A helical minibinder against an Escherichia coli HlyD-family secretion protein

The target is a HlyD-family secretion protein from Escherichia coli, or possibly one domain of it, with this sequence: MVAVELLHAISVDTRRENTRRTVSITPQVSGRIVELNIKDNQLVNAGDLLLTIDKTPFQIAELNAQAQLAKAQSDLAKANNEANRRRHLSQNFISAEELDTANLNVKAMQASVNAAQATLKQTQWQLAQTEIRAPVSGWVTNLTTRIGDYR

The starting design is a minibinder of 91 residues: SSFLSDDEIDDYMDDVDGMFDLLQFLNRKLFRAALDGDDDDAIEEILDALRKFRRALRRRERRSDDDDDDEVAQIYALIDIAAKIIEILLS

The predicted pose of the binder on its target:
């Protein structure tokens, strides 16, 4: 079986100043269409839900990003604990270089947390893009999309 | 035979880093299964592994309360979310 990626444009027409205008709607994420809430030539309002892409792979991606963030937060906590232990040692037991290394590791782990947070935000945005909504009011034209299509 | 045995899962349970490694491994398998449209048997194997993982975490908590921390609680919650996603996939 060959998986075919189909790109379907859904257009919403508006009229302004005696000129017909068409806004093409292209999903920002790829996936199988599981719900189609419109018919060709249907009138829609801005914000109306037009179709839904299967959320499951995107929910799992968000779950993985949450796990990666939890891991990065654990690593930061360990680095902070180590740096704290070294700060409280007398100078007879730790060099300035060893303390500097612990402090640099805290900064590295904080950068990892920041990166994991950004990834989580990206997966949350991608999950939100599974609901395709009308950007303007108008009517649906050129609807070639059907339930079960992979986009 | 089983995708991951209880003994294989116990290999990850020595510390929190191992537990996160197992969670990441299972989440990647689940992501690929969902994306590729794998059959129910493959998805059931992942669910079985998650159940074994959850049991191994419960055994560890009963044996060492001082090591029960926020990370283990987060891992529990993430396992339960993964299992819920699988229930939806199998329905």
């Amino acid at each position: 079986m060959v998986a075919v990626e189909l790109l379907h444009a859904i257009s919403v027409d508006t009229r302004r100043e005696n000129t017909r205008r068409t806004v093409s709607i292209t999903p920002q994420v790829s996936g199988r269409i599981v719900e189609l809430n419109i018919k060709d030539n249907q009138l829609v309002n801005a914000g109306d839900l037009l179709l839904t892409i299967d959320k499951t792979p995107f929910q799992i991606a968000e779950l993985n990003a949450q796990a990666q963030l939890a891991k990065a937060q654990s690593d930061l906590a360990k680095a902070n604990n180590e740096a704290n232990r070294r700060r409280h040692l007398s100078q007879n037991f730790i060099s300035a270089e060893e303390l500097d290394t612990a402090n640099l590791n805290v900064k590295a782990m904080q950068a990892s947390v920041n990166a994991a947070q950004a990834t989580l935000k990206q997966t949350q945005w991608q999950l939100a893009q599974t609901e395709i909504r009308a950007p303007v009011s108008g009517w649906v034209t050129n609807l070639t999309t059907r339930i079960g299509d992979y986009r | 035979s089983s995708f991951l045995s209880d003994d294989e899962i116990d290999d990850y349970m020595d510390d929190v880093d191992g537990m996160f490694d197992l969670l990441q491994f299972l989440n990647r398998k689940l992501f690929r299964a969902a994306l590729d449209g794998d059959d129910d048997d493959a998805i059931e194997e992942i669910l079985d592994a998650l159940r074994k993982f959850r049991r191994a975490l419960r055994r560890r908590e009963r044996r060492s309360d001082d090591d029960d921390d926020d990370e283990v609680a987060q891992i529990y919650a993430l396992i339960d979310i993964a299992a819920k996603i699988i229930e939806i996939l199998l329905s």

The site is a helical stretch of the target running from T56 to K78. One end presents T56, P57, I60 and L63, a largely nonpolar surface. The middle has the small side chains of A67 and A70 among polar neighbours such as N64 and Q68, and the other end carries K71, S74, D75 and K78. All structures and binding effects described here come from computation, not from measurement.

The starting binder meets this site with its second and fourth helices. From helix 2, D17 forms salt bridges with the target's K71 and K78, while F20, L23, N27, L30 and F31 follow the surface toward P57. From helix 4, E71 hydrogen-bonds to the target's S74, and L78, I81, I85 and L89 cover the stretch from A67 back to T56. Every substitution is in the binder, and each step is made on, and compared with, the best design so far.

The first step, F31V/L78I, is predicted to diminish binding greatly. Beforehand, F31 rests against the target's P57 and I60, and L78 against its L63 and A67. Afterward the binder cannot be placed with confidence, so the new contacts are unknown. Both replacements branch at the beta carbon, close to the backbone, which may cost reach and helix stability, but their effects cannot be separated. The starting design stays.

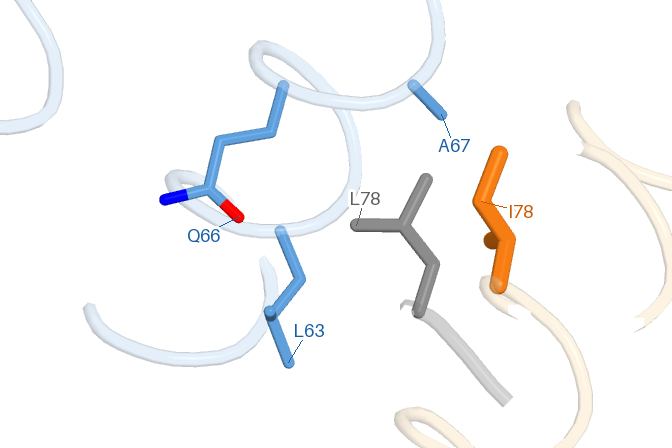
L78I is shown with target residues L63, Q66 and A67, with the old side chain in gray, the new one in orange and the target's residues in blue. The close-ups each come from a single predicted structure, whose polar contacts are dashed; only those that persist from model to model count as bonds in the text.

R32D leaves predicted binding about the same. Neither the arginine nor the aspartate at this helix 2 position keeps up a contact with the target, which probably explains why even a reversal of charge matters so little. The substitution is not kept.

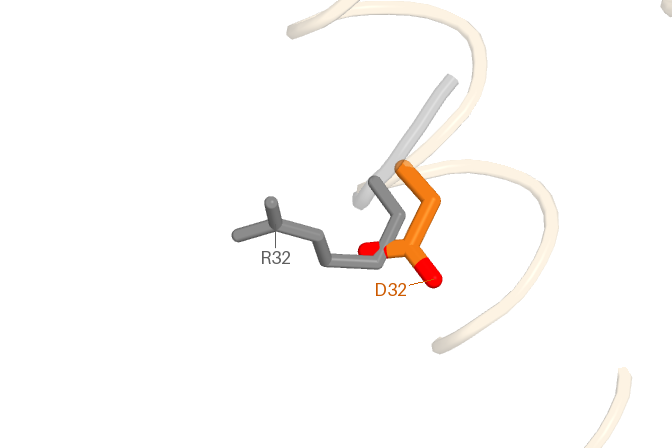
R32D is shown alone, with no target residue close enough to draw.

A34I is predicted to diminish binding. The alanine, on helix 2, only grazes the target's T56 and I60, and with isoleucine there is no reliable model of the complex. Enlarging a nonpolar side chain can fill a gap, but isoleucine may be more than this space accepts in the starting design. A34 is retained.

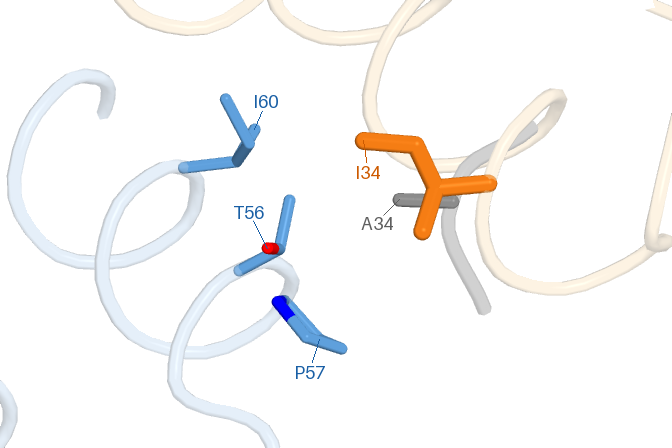
A34I is shown with target residues T56, P57 and I60.

With L89Y, predicted binding is essentially unchanged. The tyrosine lies against the target's T56, as the leucine does. Elsewhere, the binder's F31 gains contact with A61 and its A34 and L35 with P57, while N27 loses L63. These rearrangements bring no net benefit, suggesting that this edge of the interface accepts either side chain. The leucine stays.

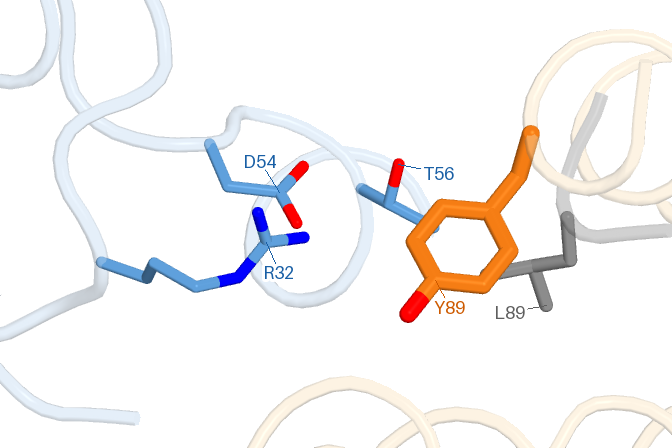
L89Y is shown with the target's R32, D54 and T56.

A large drop in predicted binding follows N27Q. The asparagine sits in the middle of the helix 2 face, against the target's L63 and N64, and the glutamine variant has no dependable bound arrangement. The amide is the same but lies one methylene farther out, so the added length may fit poorly between closely apposed helices. The starting design remains the best so far.

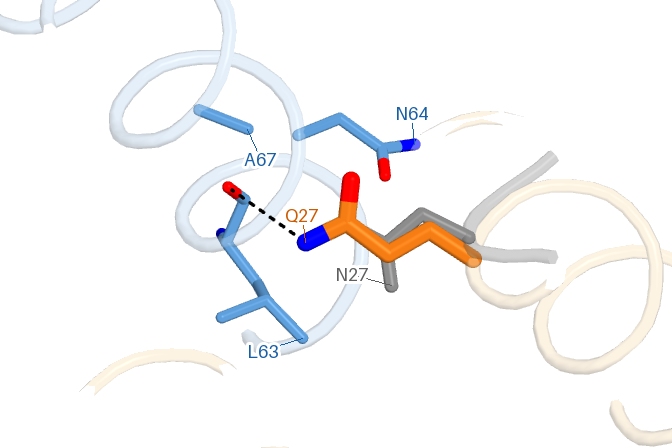
N27Q is shown with target residues L63, N64 and A67.

R28N/E71D is predicted to boost binding greatly. R28 has no persistent partner, whereas N28 brushes the target's N64. On helix 4, D71 keeps both the hydrogen bond and the close contact that E71 makes with the target's S74, and the binder's L35 now reaches P57. A shorter carboxylate may hold the serine with less loss of flexibility, and removing the arginine may help the helices settle. Still, these modest contact changes do not explain so large a gain, and neither substitution can be credited alone. Both are carried forward.

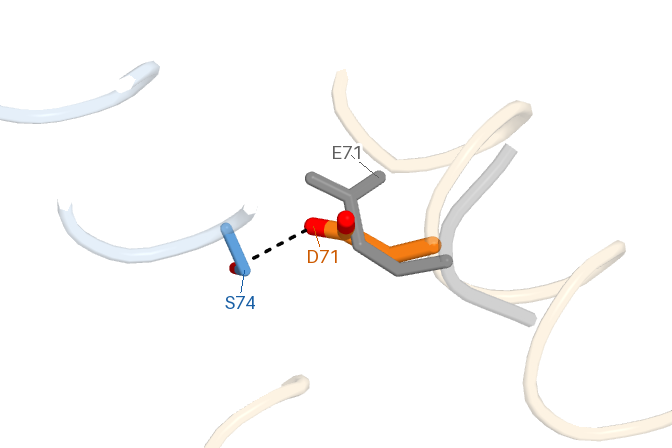
E71D is shown with target residue S74.

F31M is predicted to boost binding further. The methionine preserves the phenylalanine's contacts with the target's P57 and I60 and adds A61. A flexible, unbranched nonpolar chain can plausibly follow this uneven surface better than a rigid ring. M31 joins the best design so far.

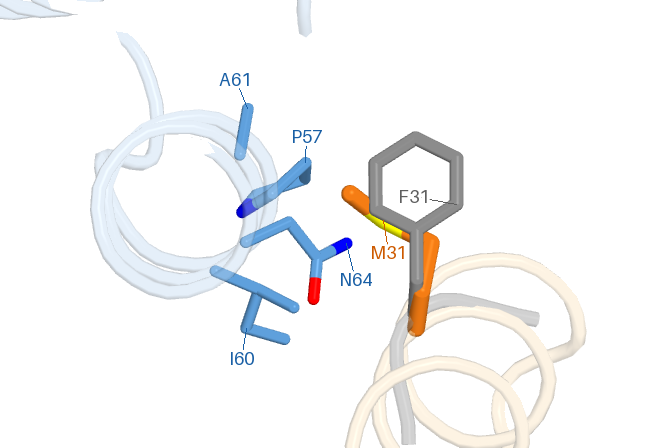
F31M is shown with target residues P57, I60, A61 and N64.

Predicted binding is diminished by Q24Y/L78S. Where Q24 only skims the target's Q68, Y24 lies against A67 and Q68. L78, however, is by now seated against the target's L63, Q66 and A67, and S78 makes only faint contact with L63 and A67. Elsewhere, the binder's N27 trades L63 for N64, N28 hydrogen-bonds to N64 and A34 gains T56, while D17 loses its salt bridge to K78 and F20 loses A70. A small polar residue probably leaves the centre of the interface underfilled, although the tyrosine may share the blame. Neither is kept.

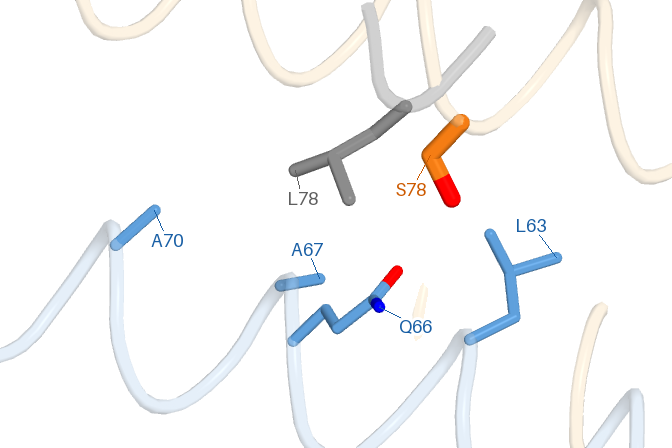
L78S is shown with target residues L63, Q66, A67 and A70.

D71E/L78F is predicted to diminish binding sharply. It alters both the aspartate bonded to the target's S74 and the leucine against L63, Q66 and A67, and the resulting complex is too uncertain for its contacts to be read. Glutamate is compatible with a well-defined complex in the starting design, which casts suspicion on the bulky ring at position 78. Yet the return to glutamate may also undo part of the earlier gain. The pair is discarded.

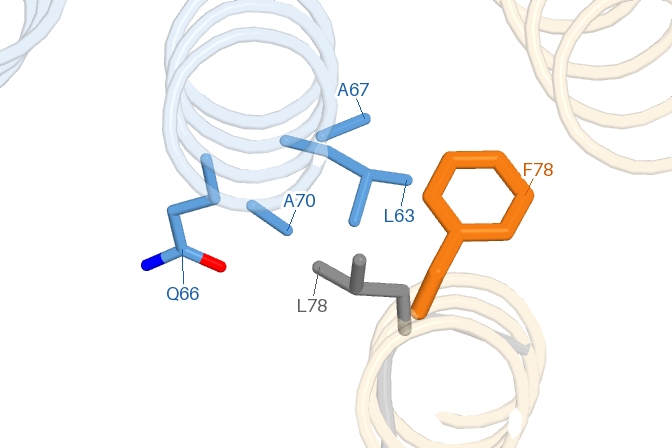
L78F is shown with target residues L63, Q66, A67 and A70.

I86V makes no appreciable difference to predicted binding. Although it is next to the interface residue I85 on helix 4, position 86 has no lasting contact with the target in either form, so the lost methyl group presumably goes unnoticed. I86 remains.

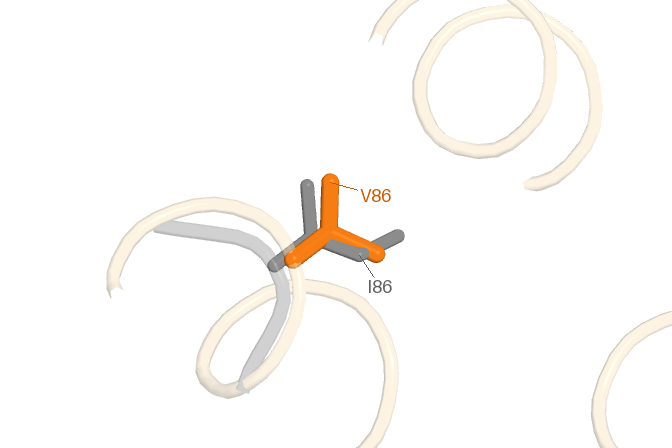
I86V is shown with no target residue near enough to appear.

The step N27L/A34V is predicted to boost binding. In the best design so far, N27 lies against the target's L63, and L27 engages both L63 and N64. Leucine has much the same shape and reach as asparagine but offers a nonpolar surface to L63. V34 turns the alanine's glancing contact into firm contact with the target's T56, P57 and I60. Valine, one carbon smaller than the isoleucine tried earlier, may fill this space without crowding it, though the surrounding design has also changed. The gain belongs to the pair, and both are carried forward.

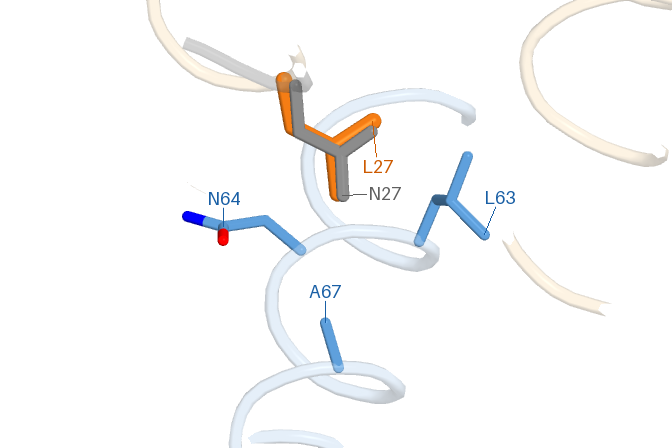
N27L is shown with target residues L63, N64 and A67.

D17I/L27M is predicted to diminish binding. D17 bridges to the target's K71 and K78 while lying near the like-charged D75, and I17 has no stable contact. M27 touches L63 and N64 just as leucine does. The binder's D21 picks up a salt bridge to K71, and its D71 sits less closely against S74. Methionine, like glutamine, may be too long for position 27, or isoleucine may be ill suited to the charged surroundings of position 17. The step does not distinguish these readings, and neither substitution is kept.

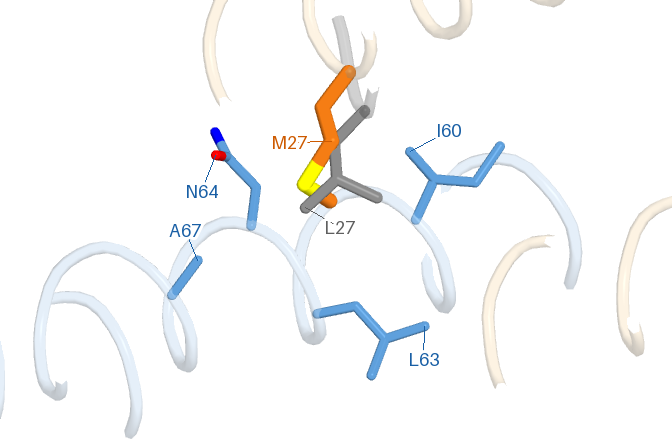
L27M is shown with target residues I60, L63, N64 and A67.

For D17G/Q24A, predicted binding holds roughly level. Glycine gives up the salt bridges to the target's K71 and K78, and A24 retains only a light touch on Q68, where Q24 also brushes N64 and A67. Unless the alanine compensates, the salt bridges seem to be worth little overall, perhaps because they are exposed to water and offset by repulsion from the target's D75. Their loss alone is therefore an unlikely explanation for the preceding step. The best design so far is unchanged.

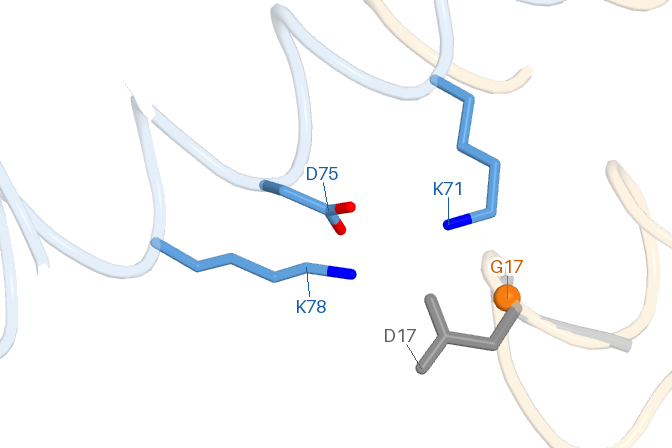
D17G is shown with target residues K71, D75 and K78.

M31F/L78N brings a large fall in predicted binding. F31 keeps the target's P57 and I60 but loses A61, reversing a substitution that helped on its own. N78 keeps only L63, giving up Q66 and A67. Along the same helix, the binder's D71 loosens against S74 and I85 loses Q59. A polar amide in place of leucine probably weakens the seating of helix 4, adding to the cost of losing the methionine. Both are dropped.

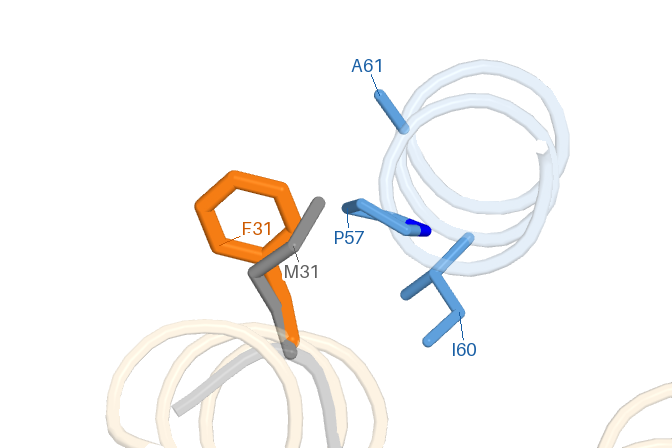
M31F is shown with target residues P57, I60 and A61.

Q24D has little effect on predicted binding. The aspartate replaces the glutamine's slight contacts with the target's N64, A67 and Q68 by a hydrogen bond to Q68. At the rim of an interface, such a bond may do no more than replace bonds to water. Q24 is retained.

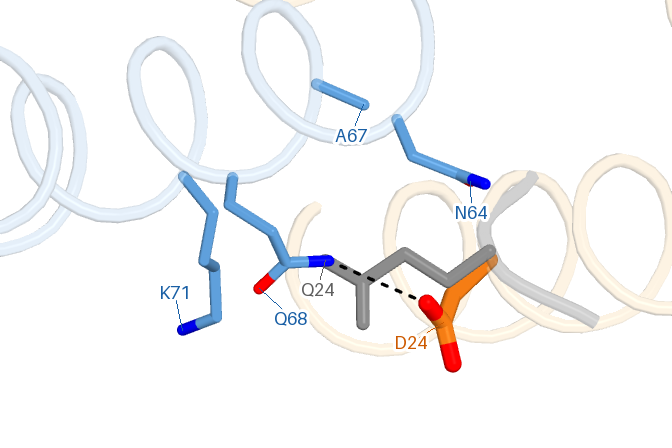
Q24D is shown with target residues N64, A67, Q68 and K71.

F20I is predicted to diminish binding. The phenylalanine spans the target's A70, K71 and S74, whereas isoleucine lies against A67, A70 and K71 and no longer reaches the serine. The binder's Q24 gains A67, but V34 loses P57, and D71 loses both its hydrogen bond and its close contact with S74. With losses at both ends of the site, the ring appears to help set the position of the whole binder. F20 stays.

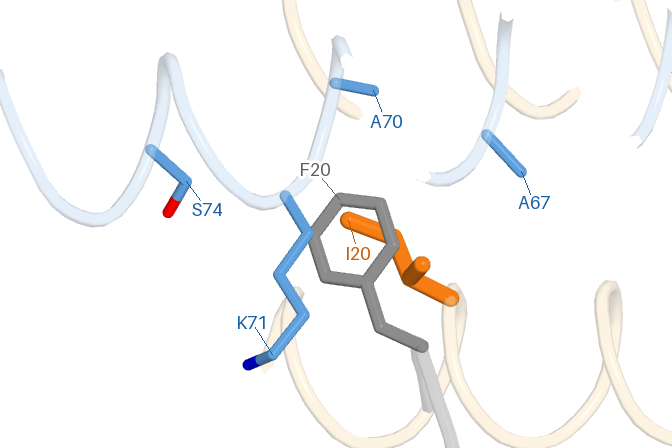
F20I is shown with target residues A67, A70, K71 and S74.

The best design overall carries N27L/R28N/F31M/A34V/E71D. It is predicted to bind far better than the starting design, and its interface is modelled with confidence. Its sequence is: SSFLSDDEIDDYMDDVDGMFDLLQFLLNKLMRAVLDGDDDDAIEEILDALRKFRRALRRRERRSDDDDDDDVAQIYALIDIAAKIIEILLS

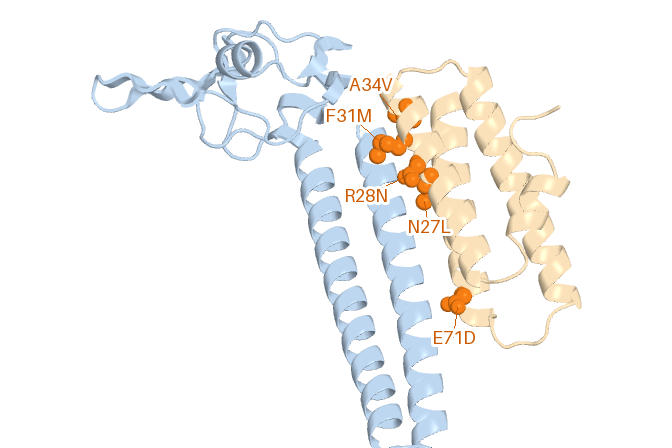
The whole final complex is shown with the target in pale blue, the binder in pale orange and the side chains that differ from the start as orange spheres.

Against this target, the predictions favor a continuous, closely fitted nonpolar face. On the binder, that means flexible methionine at 31 over the target's P57, I60 and A61, and an aromatic ring at 20 over A70, K71 and S74. Leucine at 27 against L63 and N64 and valine at 34 against T56, P57 and I60 are favored as a pair. Leucine at 78 covers L63, Q66 and A67, and every variant replacing it fares worse, though each carries a second substitution. L23, L30, L35, I81 and I85 complete the face but are not tested.

Among polar residues, the predictions favor a short carboxylate at binder position 71, bonded to the target's S74, together with asparagine at 28, while Q74 hydrogen-bonds to the target's Q73 in the final model. Positions 17, 24, 32, 86 and 89 each accept some change without predicted benefit. The predictions argue against glutamine at 27 and isoleucine at 20 or 34, and less directly against methionine at 27 and polar, beta-branched or aromatic residues at 78. They give more weight to side-chain shape along the nonpolar face than to salt bridges or hydrogen bonds at binder positions 17 and 24.